User: The target is a MobA/VirD2-like nuclease domain-containing protein from Streptosporangiaceae.

Target sequence: MVHPGPRSRTRDLLRELYGPGKSRYEQQSDPHLIATRDPFEPDPARTDATLDDLATHLNRPAEHYARPLHRYVWHCTALTARHDRPLTDTTWAQIAARLLDAAGIAPLGDLEACRWIALRHAHDHIHLVATLARQDGRIPEMHGNWYRMRETCDRIEAELGLLPAQASRT

Starting minibinder: MTFEELLKIAKKFRKEGYKVKVKRNKDLEDDPHSSARLKVFKPDGELKGIVTFFSDDSEIVILVLN

In silico complex, binder last:
């Protein structure tokens, strides 16, 4: 039995997110990790690590348990609709952690939760990537996750004072 | 993720007052890349999220903040 999906999909996604050939219109791209579940994730943009090294690290729980997982790589983009109010890396990192908690992928305080990264390569959005095998070998509980993530986004908008684009005309 | 589950999610968002569009890639490709997509909008037409599901059980989520 081979688990090519988690390894190859993770690497391919990371190549897409880090790669300069994906879009010729992303001139401000400086892809880098702004948050991780583990602060020692090897960022290829800042270290000698390769994309394969990062993918291997993210995939390690799934490979360790050697069990078929029905769902391996998870990808979310969180973006702001307004372009005149860029958020800092620190703020985006806090948003990332809250969304992964809301998704059930990495509940706050859960040391055995899934591995994940948050990657930034543009001022108006971040990419969240997780592998869906917990470090204890269980499957994350993600029932209702997008609804909880939307609710979390609504709270973040209120906390940060992010007004709808149309409301700014009032 | 099944299409039935996607429709249940759409119903939940509609009950909360969102406009929701559900689209299935039902072209004549009986392919491994078949997909379904759910888009969630505020009543004023502002996009708030997109979820795309693929036949290989992967998904892509987009969340829009103001």
């Amino acid at each position: 039995m081979v688990h090519p999906g988690p390894r190859s999909r993770t690497r391919d996604l990371l190549r897409e997110l880090y790669g300069p050939g994906k879009s010729r219109y992303e001139q401000q791209s400086d892809p880098h990790l702004i948050a991780t579940r583990d602060p020692f994730e090897p960022d290829p943009a800042r270290t000698d690590a390769t994309l394969d090294d990062l993918a291997t690290h993210l995939n390690r729980p799934a490979e360790h348990y050697a069990r078929p997982l029905h769902r391996y790589v998870w990808h979310c983009t969180a973006l702001t609709a307004r372009h005149d109010r860029p958020l800092t890396d620190t703020t985006w990192a806090q948003i990332a952690a809250r969304l992964l908690d809301a998704a059930g992928i990495a509940p706050l305080g859960d040391l055995e939760a899934c591995r994940w990264i948050a990657l930034r390569h543009a001022h108006d959005h971040i990419h969240l990537v997780a592998t869906l095998a917990r470090q204890d070998g269980r499957i994350p509980e993600m029932h209702g996750n997008w609804y909880r993530m939307r609710e979390t986004c609504d709270r973040i908008e209120a906390e940060l004072g992010l007004l709808p684009a149309q409301a700014s005309r009032t | 993720m099944t299409f039935e589950e996607l429709l249940k999610i759409a119903k939940k968002f509609r009950k909360e007052g969102y406009k929701v569009k559900v689209k299935r890639n039902k072209d004549l490709e009986d392919d491994p890349h078949s997909s379904a997509r759910l888009k969630v909008f505020k009543p004023d037409g502002e996009l708030k999220g997109i979820v795309t599901f693929f036949s290989d059980d992967s998904e892509i989520v987009i969340l829009v903040l103001n």

All structures and binding outcomes here are computed predictions, not laboratory measurements.

What do the binder changes K12R and V61S do?

Model: Predicted binding is much weaker, so the start remains the baseline. R12, in helix 1, still rests against target Y147. S61, in strand 4, keeps its backbone hydrogen bonds to target H75 and T77 but trades C76 for W146, and the binder's tail loses contacts. Neither change can be blamed alone.

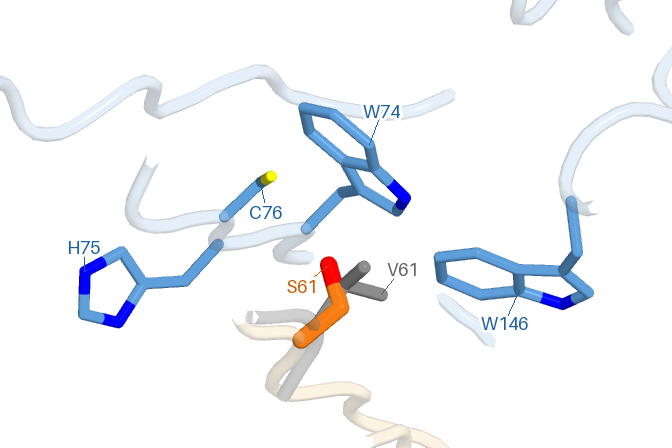
V61S near target C76 and W146, with the old side chain gray, the new one orange and target residues blue. Dashes in these pictures mark polar contacts in a single prediction; some don't hold up in repeat predictions, and the text doesn't count them.

User: What about F54L with L63F?

Model: The calculation strongly disfavors this candidate. Position 54 lies off the interface. In strand 4, F63 gains target W146 and R150 but loses L99; the ring may sit differently from leucine, though its effect is not isolated.

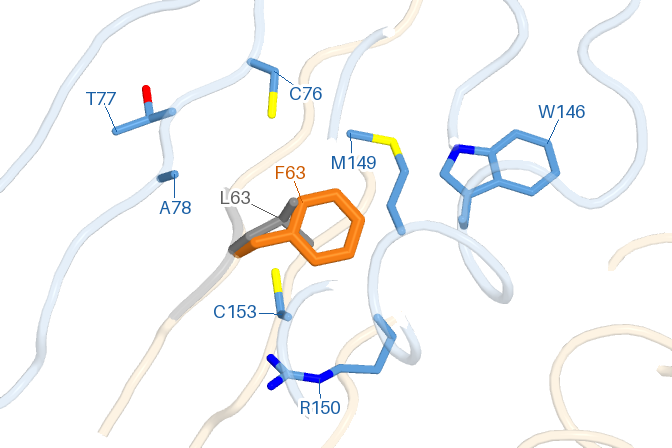
L63F among target C76, W146, M149 and C153.

User: And I60D with I62T?

Model: Predicted binding is essentially unchanged, and the baseline stays. Both strand 4 isoleucines only graze the target. D60 adds a hydrogen bond to target H75, while T62 remains marginal.

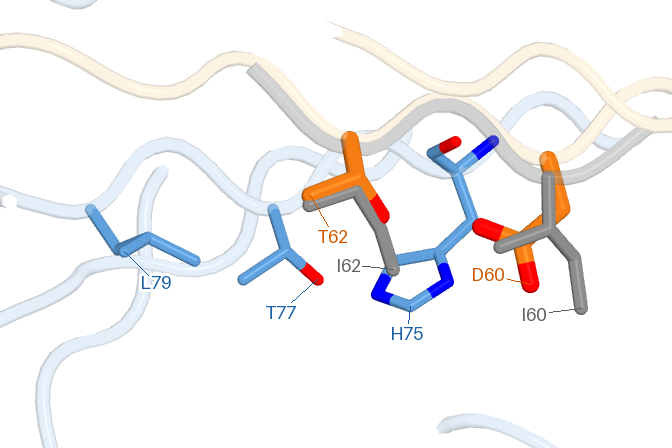
I60D and I62T beside target H75, T77 and L79.

User: How do D44E and V64L fare?

Model: They are far inferior by the score. Loop position 44 makes no lasting contact. L64 keeps its backbone bond to target R150 but loses valine's packing against L79 and A81, suggesting that leucine's shape fits less well.

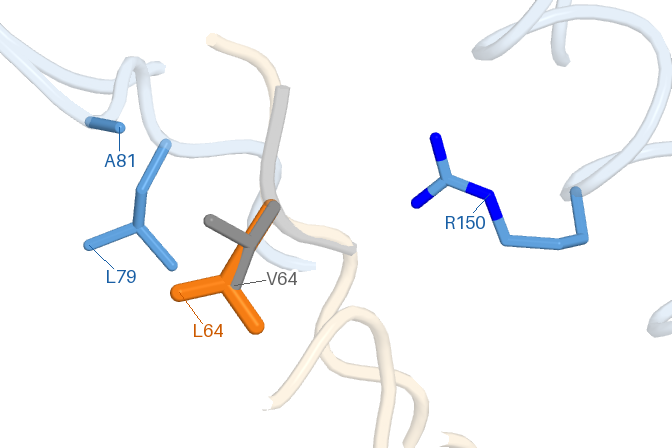
V64L near target L79, A81 and R150.

User: What happens with D56S and S58D?

Model: This is expected to be a much weaker binder. Both original residues, at the entry to strand 4, brush target R9. The candidate cannot be placed reliably, so contacts offer no explanation.

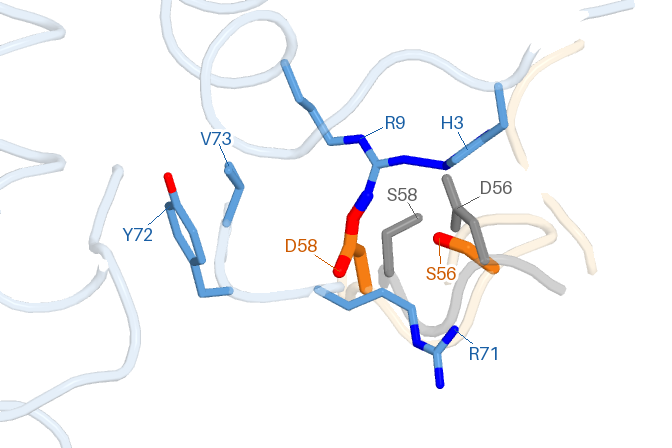
D56S and S58D near target R9 and R71.

User: What about E16L with I60Y?

Model: Predicted binding is stronger, and both changes enter the baseline. In helix 1, L16 gives up a hydrogen bond to target Y147 but still lies against it. Where I60 grazed target H75, Y60 covers H75, C76 and T77 and hydrogen-bonds to T77. Its broad ring and hydroxyl plausibly help, though L16 may contribute.

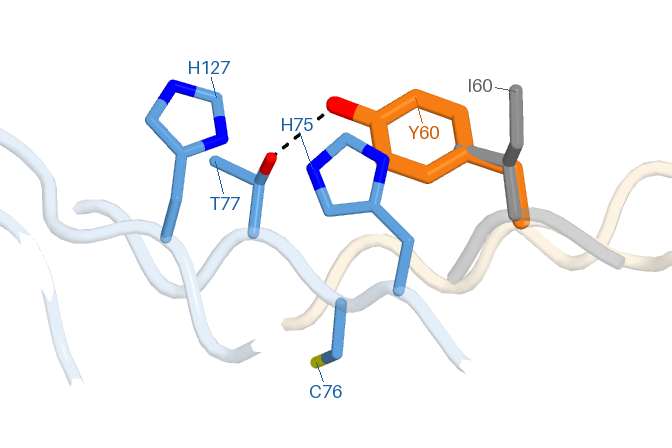
I60Y beside target H75, C76 and T77.

User: And L16F with V51E?

Model: The pair is heavily disfavored by the calculation, with no dependable binding arrangement. L16 touched target Y147 and V51, in strand 3, touched W146. Burying a charge against that tryptophan could be costly.

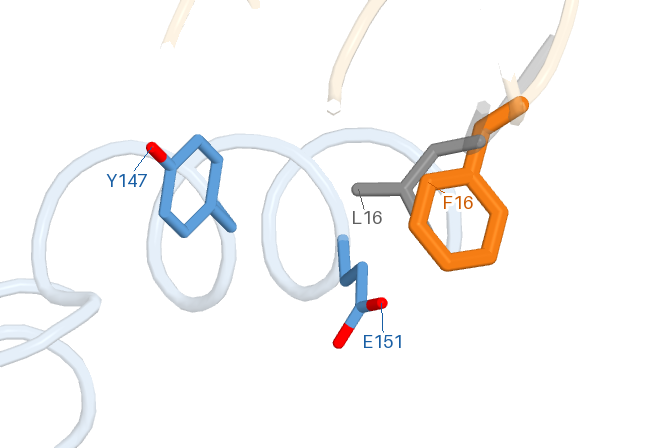
L16F overlaid on the baseline pose near target Y147 and E151.

User: How about V51I with V61S?

Model: This candidate is superior by the score and becomes the baseline. I51 keeps contact with target W146, perhaps filling the space better with its extra carbon. S61 retains valine's backbone bonds and contact with target C76, while binder I62 gains L79. V61S also appeared in a disfavored pair, so context seems to matter.

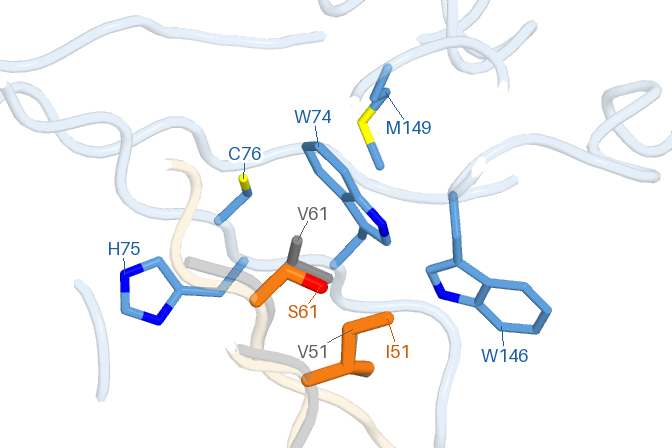
V51I and V61S near target C76 and W146.

User: What do K12R and K21R do?

Model: The score is about level, so neither is kept. Both preserve the charge: R12 meets target Y147 as lysine did, and position 21, in strand 1, stays off the interface.

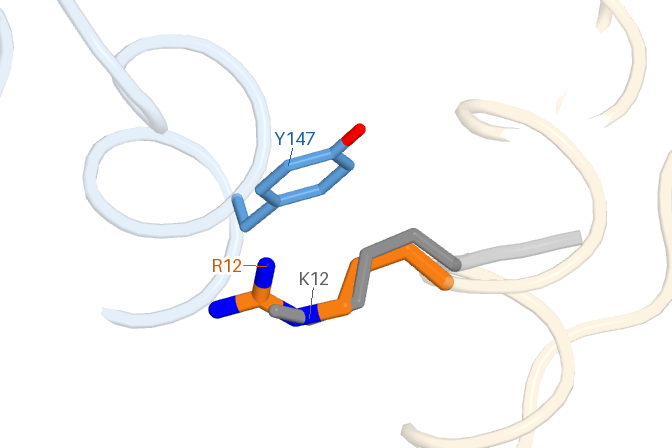
K12R beside target Y147.

User: And K42E with E59V?

Model: Predicted binding is weaker. Loop position 42 has no stable target partner. V59 still touches target W146 but cannot form glutamate's hydrogen bond to it, a possible cause.

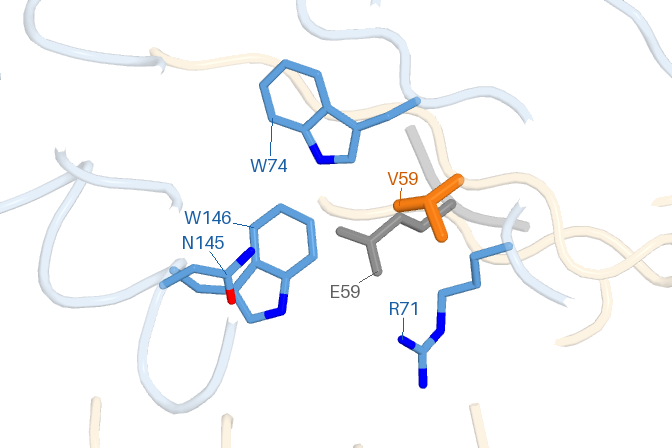
E59V near target W74 and W146.

User: What about S58D with L63F?

Model: The calculation strongly disfavors them, and the pose is uncertain. In the baseline, S58 hydrogen-bonds to target R9, and L63 nestles among C76, L99, M149 and C153. Disturbing either site could matter.

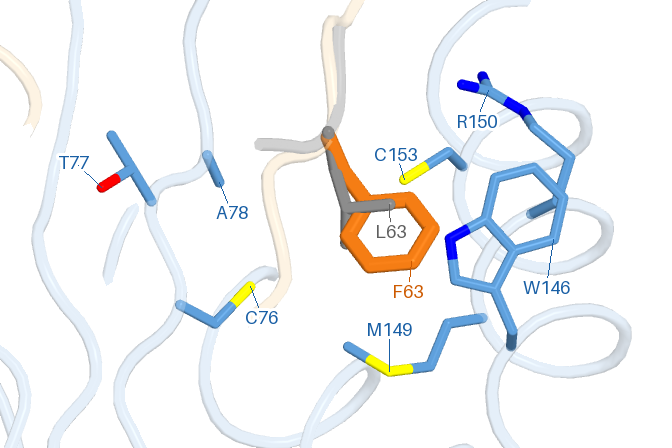
L63F near target C76, M149 and C153.

User: How do I9L and N66L fare?

Model: They are far inferior by the score. L9, in helix 1, keeps target W146 and Y147. Terminal N66 bonded to target A81 and E157; L66 instead reaches a hydrophobic patch including W92, I95 and I156. The binder shifts and its E59 loses target W146, so the new packing may pull strand 4 out of place.

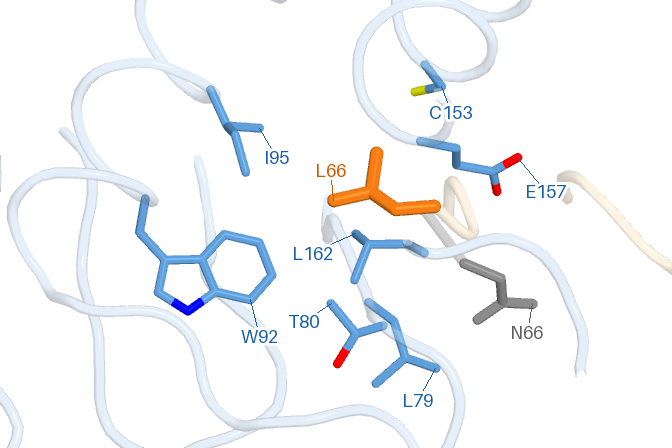
N66L near target W92 and I95, with the old binder overlaid on the new pose.

User: And D57L with S61L?

Model: A weaker binder is expected. L57 gains target R71 and L61 gains W146, but position 61 loses its backbone bond to target H75. Extra packing may not compensate for poorer strand pairing.

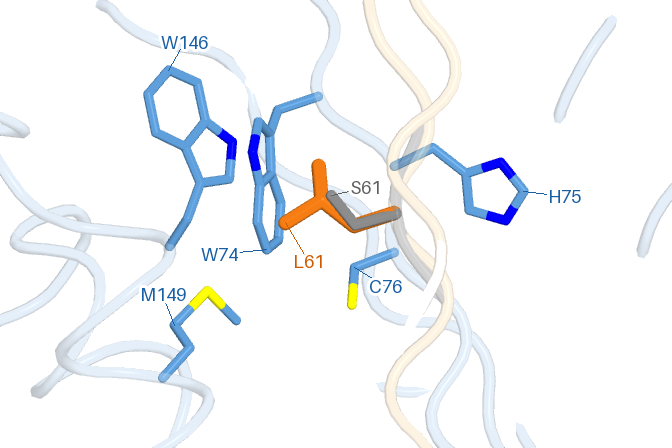
S61L beside target H75, C76 and W146.

User: What happens with Y60L and N66W?

Model: Predicted binding is much weaker, and the binder sits differently. L60 loses tyrosine's hold on target H75, C76 and T77, while bulky W66 leans on target A81 instead of hydrogen-bonding to it. Either could be responsible.

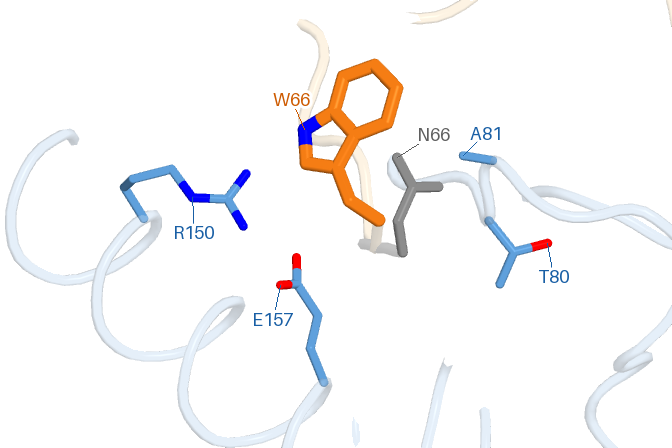
N66W near target A81 and E157.

User: What about F13A with K48R?

Model: This candidate is strongly disfavored by the calculation. R48, in strand 3, preserves lysine's contacts with target R150 and E157. F13, in helix 1, spanned target W146, Y147 and R150, whereas A13 scarcely reaches W146. Losing the ring is the likelier cause.

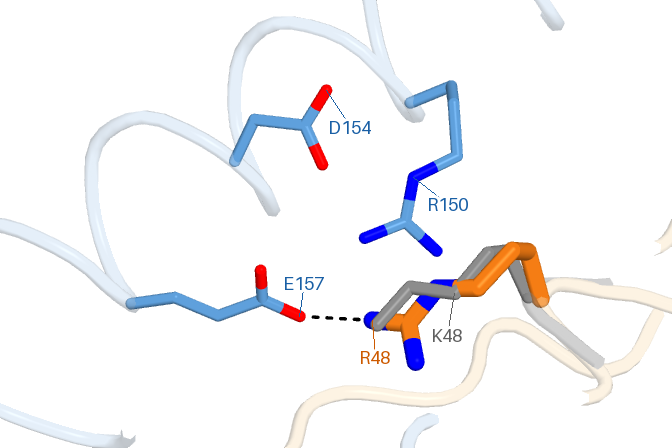
K48R beside target R150, D154 and E157.

User: And K42I with E59R?

Model: The pair is far inferior by the score. Position 42 remains uninvolved. R59 loses both packing and hydrogen bonding with target W146 and only skims H75, consistent with the tryptophan preferring a hydrogen-bond acceptor here.

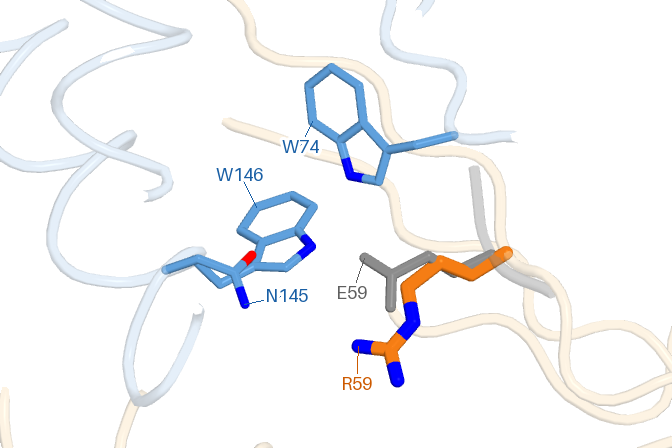
E59R near target W74 and W146.

User: What do I9L and V64K do?

Model: Predicted binding is weaker. L9 keeps target W146 but loses Y147, while K64 retains target L79 and R150. Binder N66 also loses its bond to target A81; these small losses may add up.

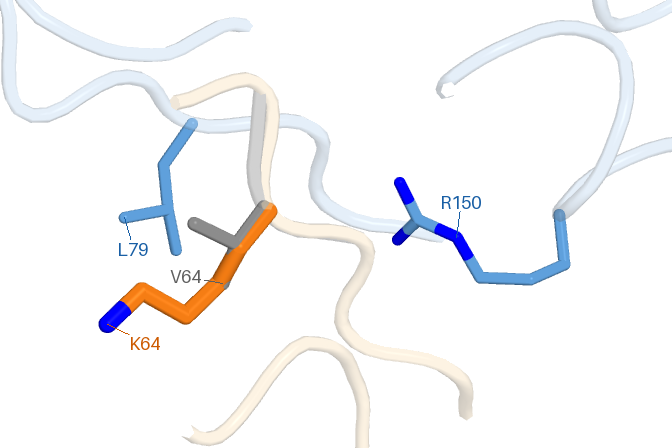
V64K beside target L79 and R150.

User: How about Y60R with L63Y?

Model: The calculation has no clear preference, so the baseline stands. R60 hydrogen-bonds to target H75 but gives up C76 and T77. Y63 keeps its backbone pairing and exchanges target L99 for R150. A ring at 63 thus seems tolerable in this combination.

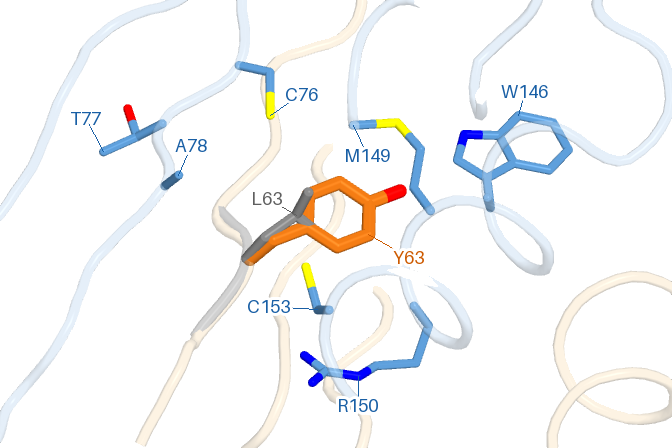
L63Y among target C76, M149, R150 and C153.

User: Which design is best overall, and what does this target want?

Model: The best carries E16L, V51I, I60Y and V61S, and its predicted binding is far stronger than the start's, with a confidently modelled interface.

Final sequence: MTFEELLKIAKKFRKLGYKVKVKRNKDLEDDPHSSARLKVFKPDGELKGIITFFSDDSEYSILVLN

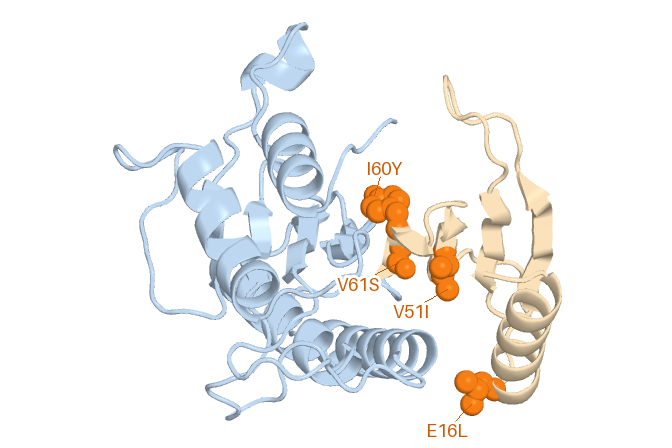
The final complex, with the target pale blue, the binder pale orange and changed side chains as orange spheres.

The predictions favor a binder whose strand 4 pairs with target H75, T77 and L79 through the backbone of positions 61, 63 and 65. Binder Y60 lies across that target strand, while L63 and L65 supply hydrophobic packing around target C153.

They also favor nonpolar cover for target W146 and Y147 from binder I9, F13, L16, I51 and F53, with a hydrogen-bond acceptor at 59. Polar contacts line the edges: binder Y18 to target D154, K48 to target E157, D56 and S58 to target R9, and N66 to target A81.

Because changes come in pairs, individual preferences remain inferences. The predictions argue against shrinking F13, placing acids at 51 or 58, replacing E59 with valine or arginine, lengthening V64, or putting leucine at 9 or 61, phenylalanine at 63 or a large hydrophobic residue at 66.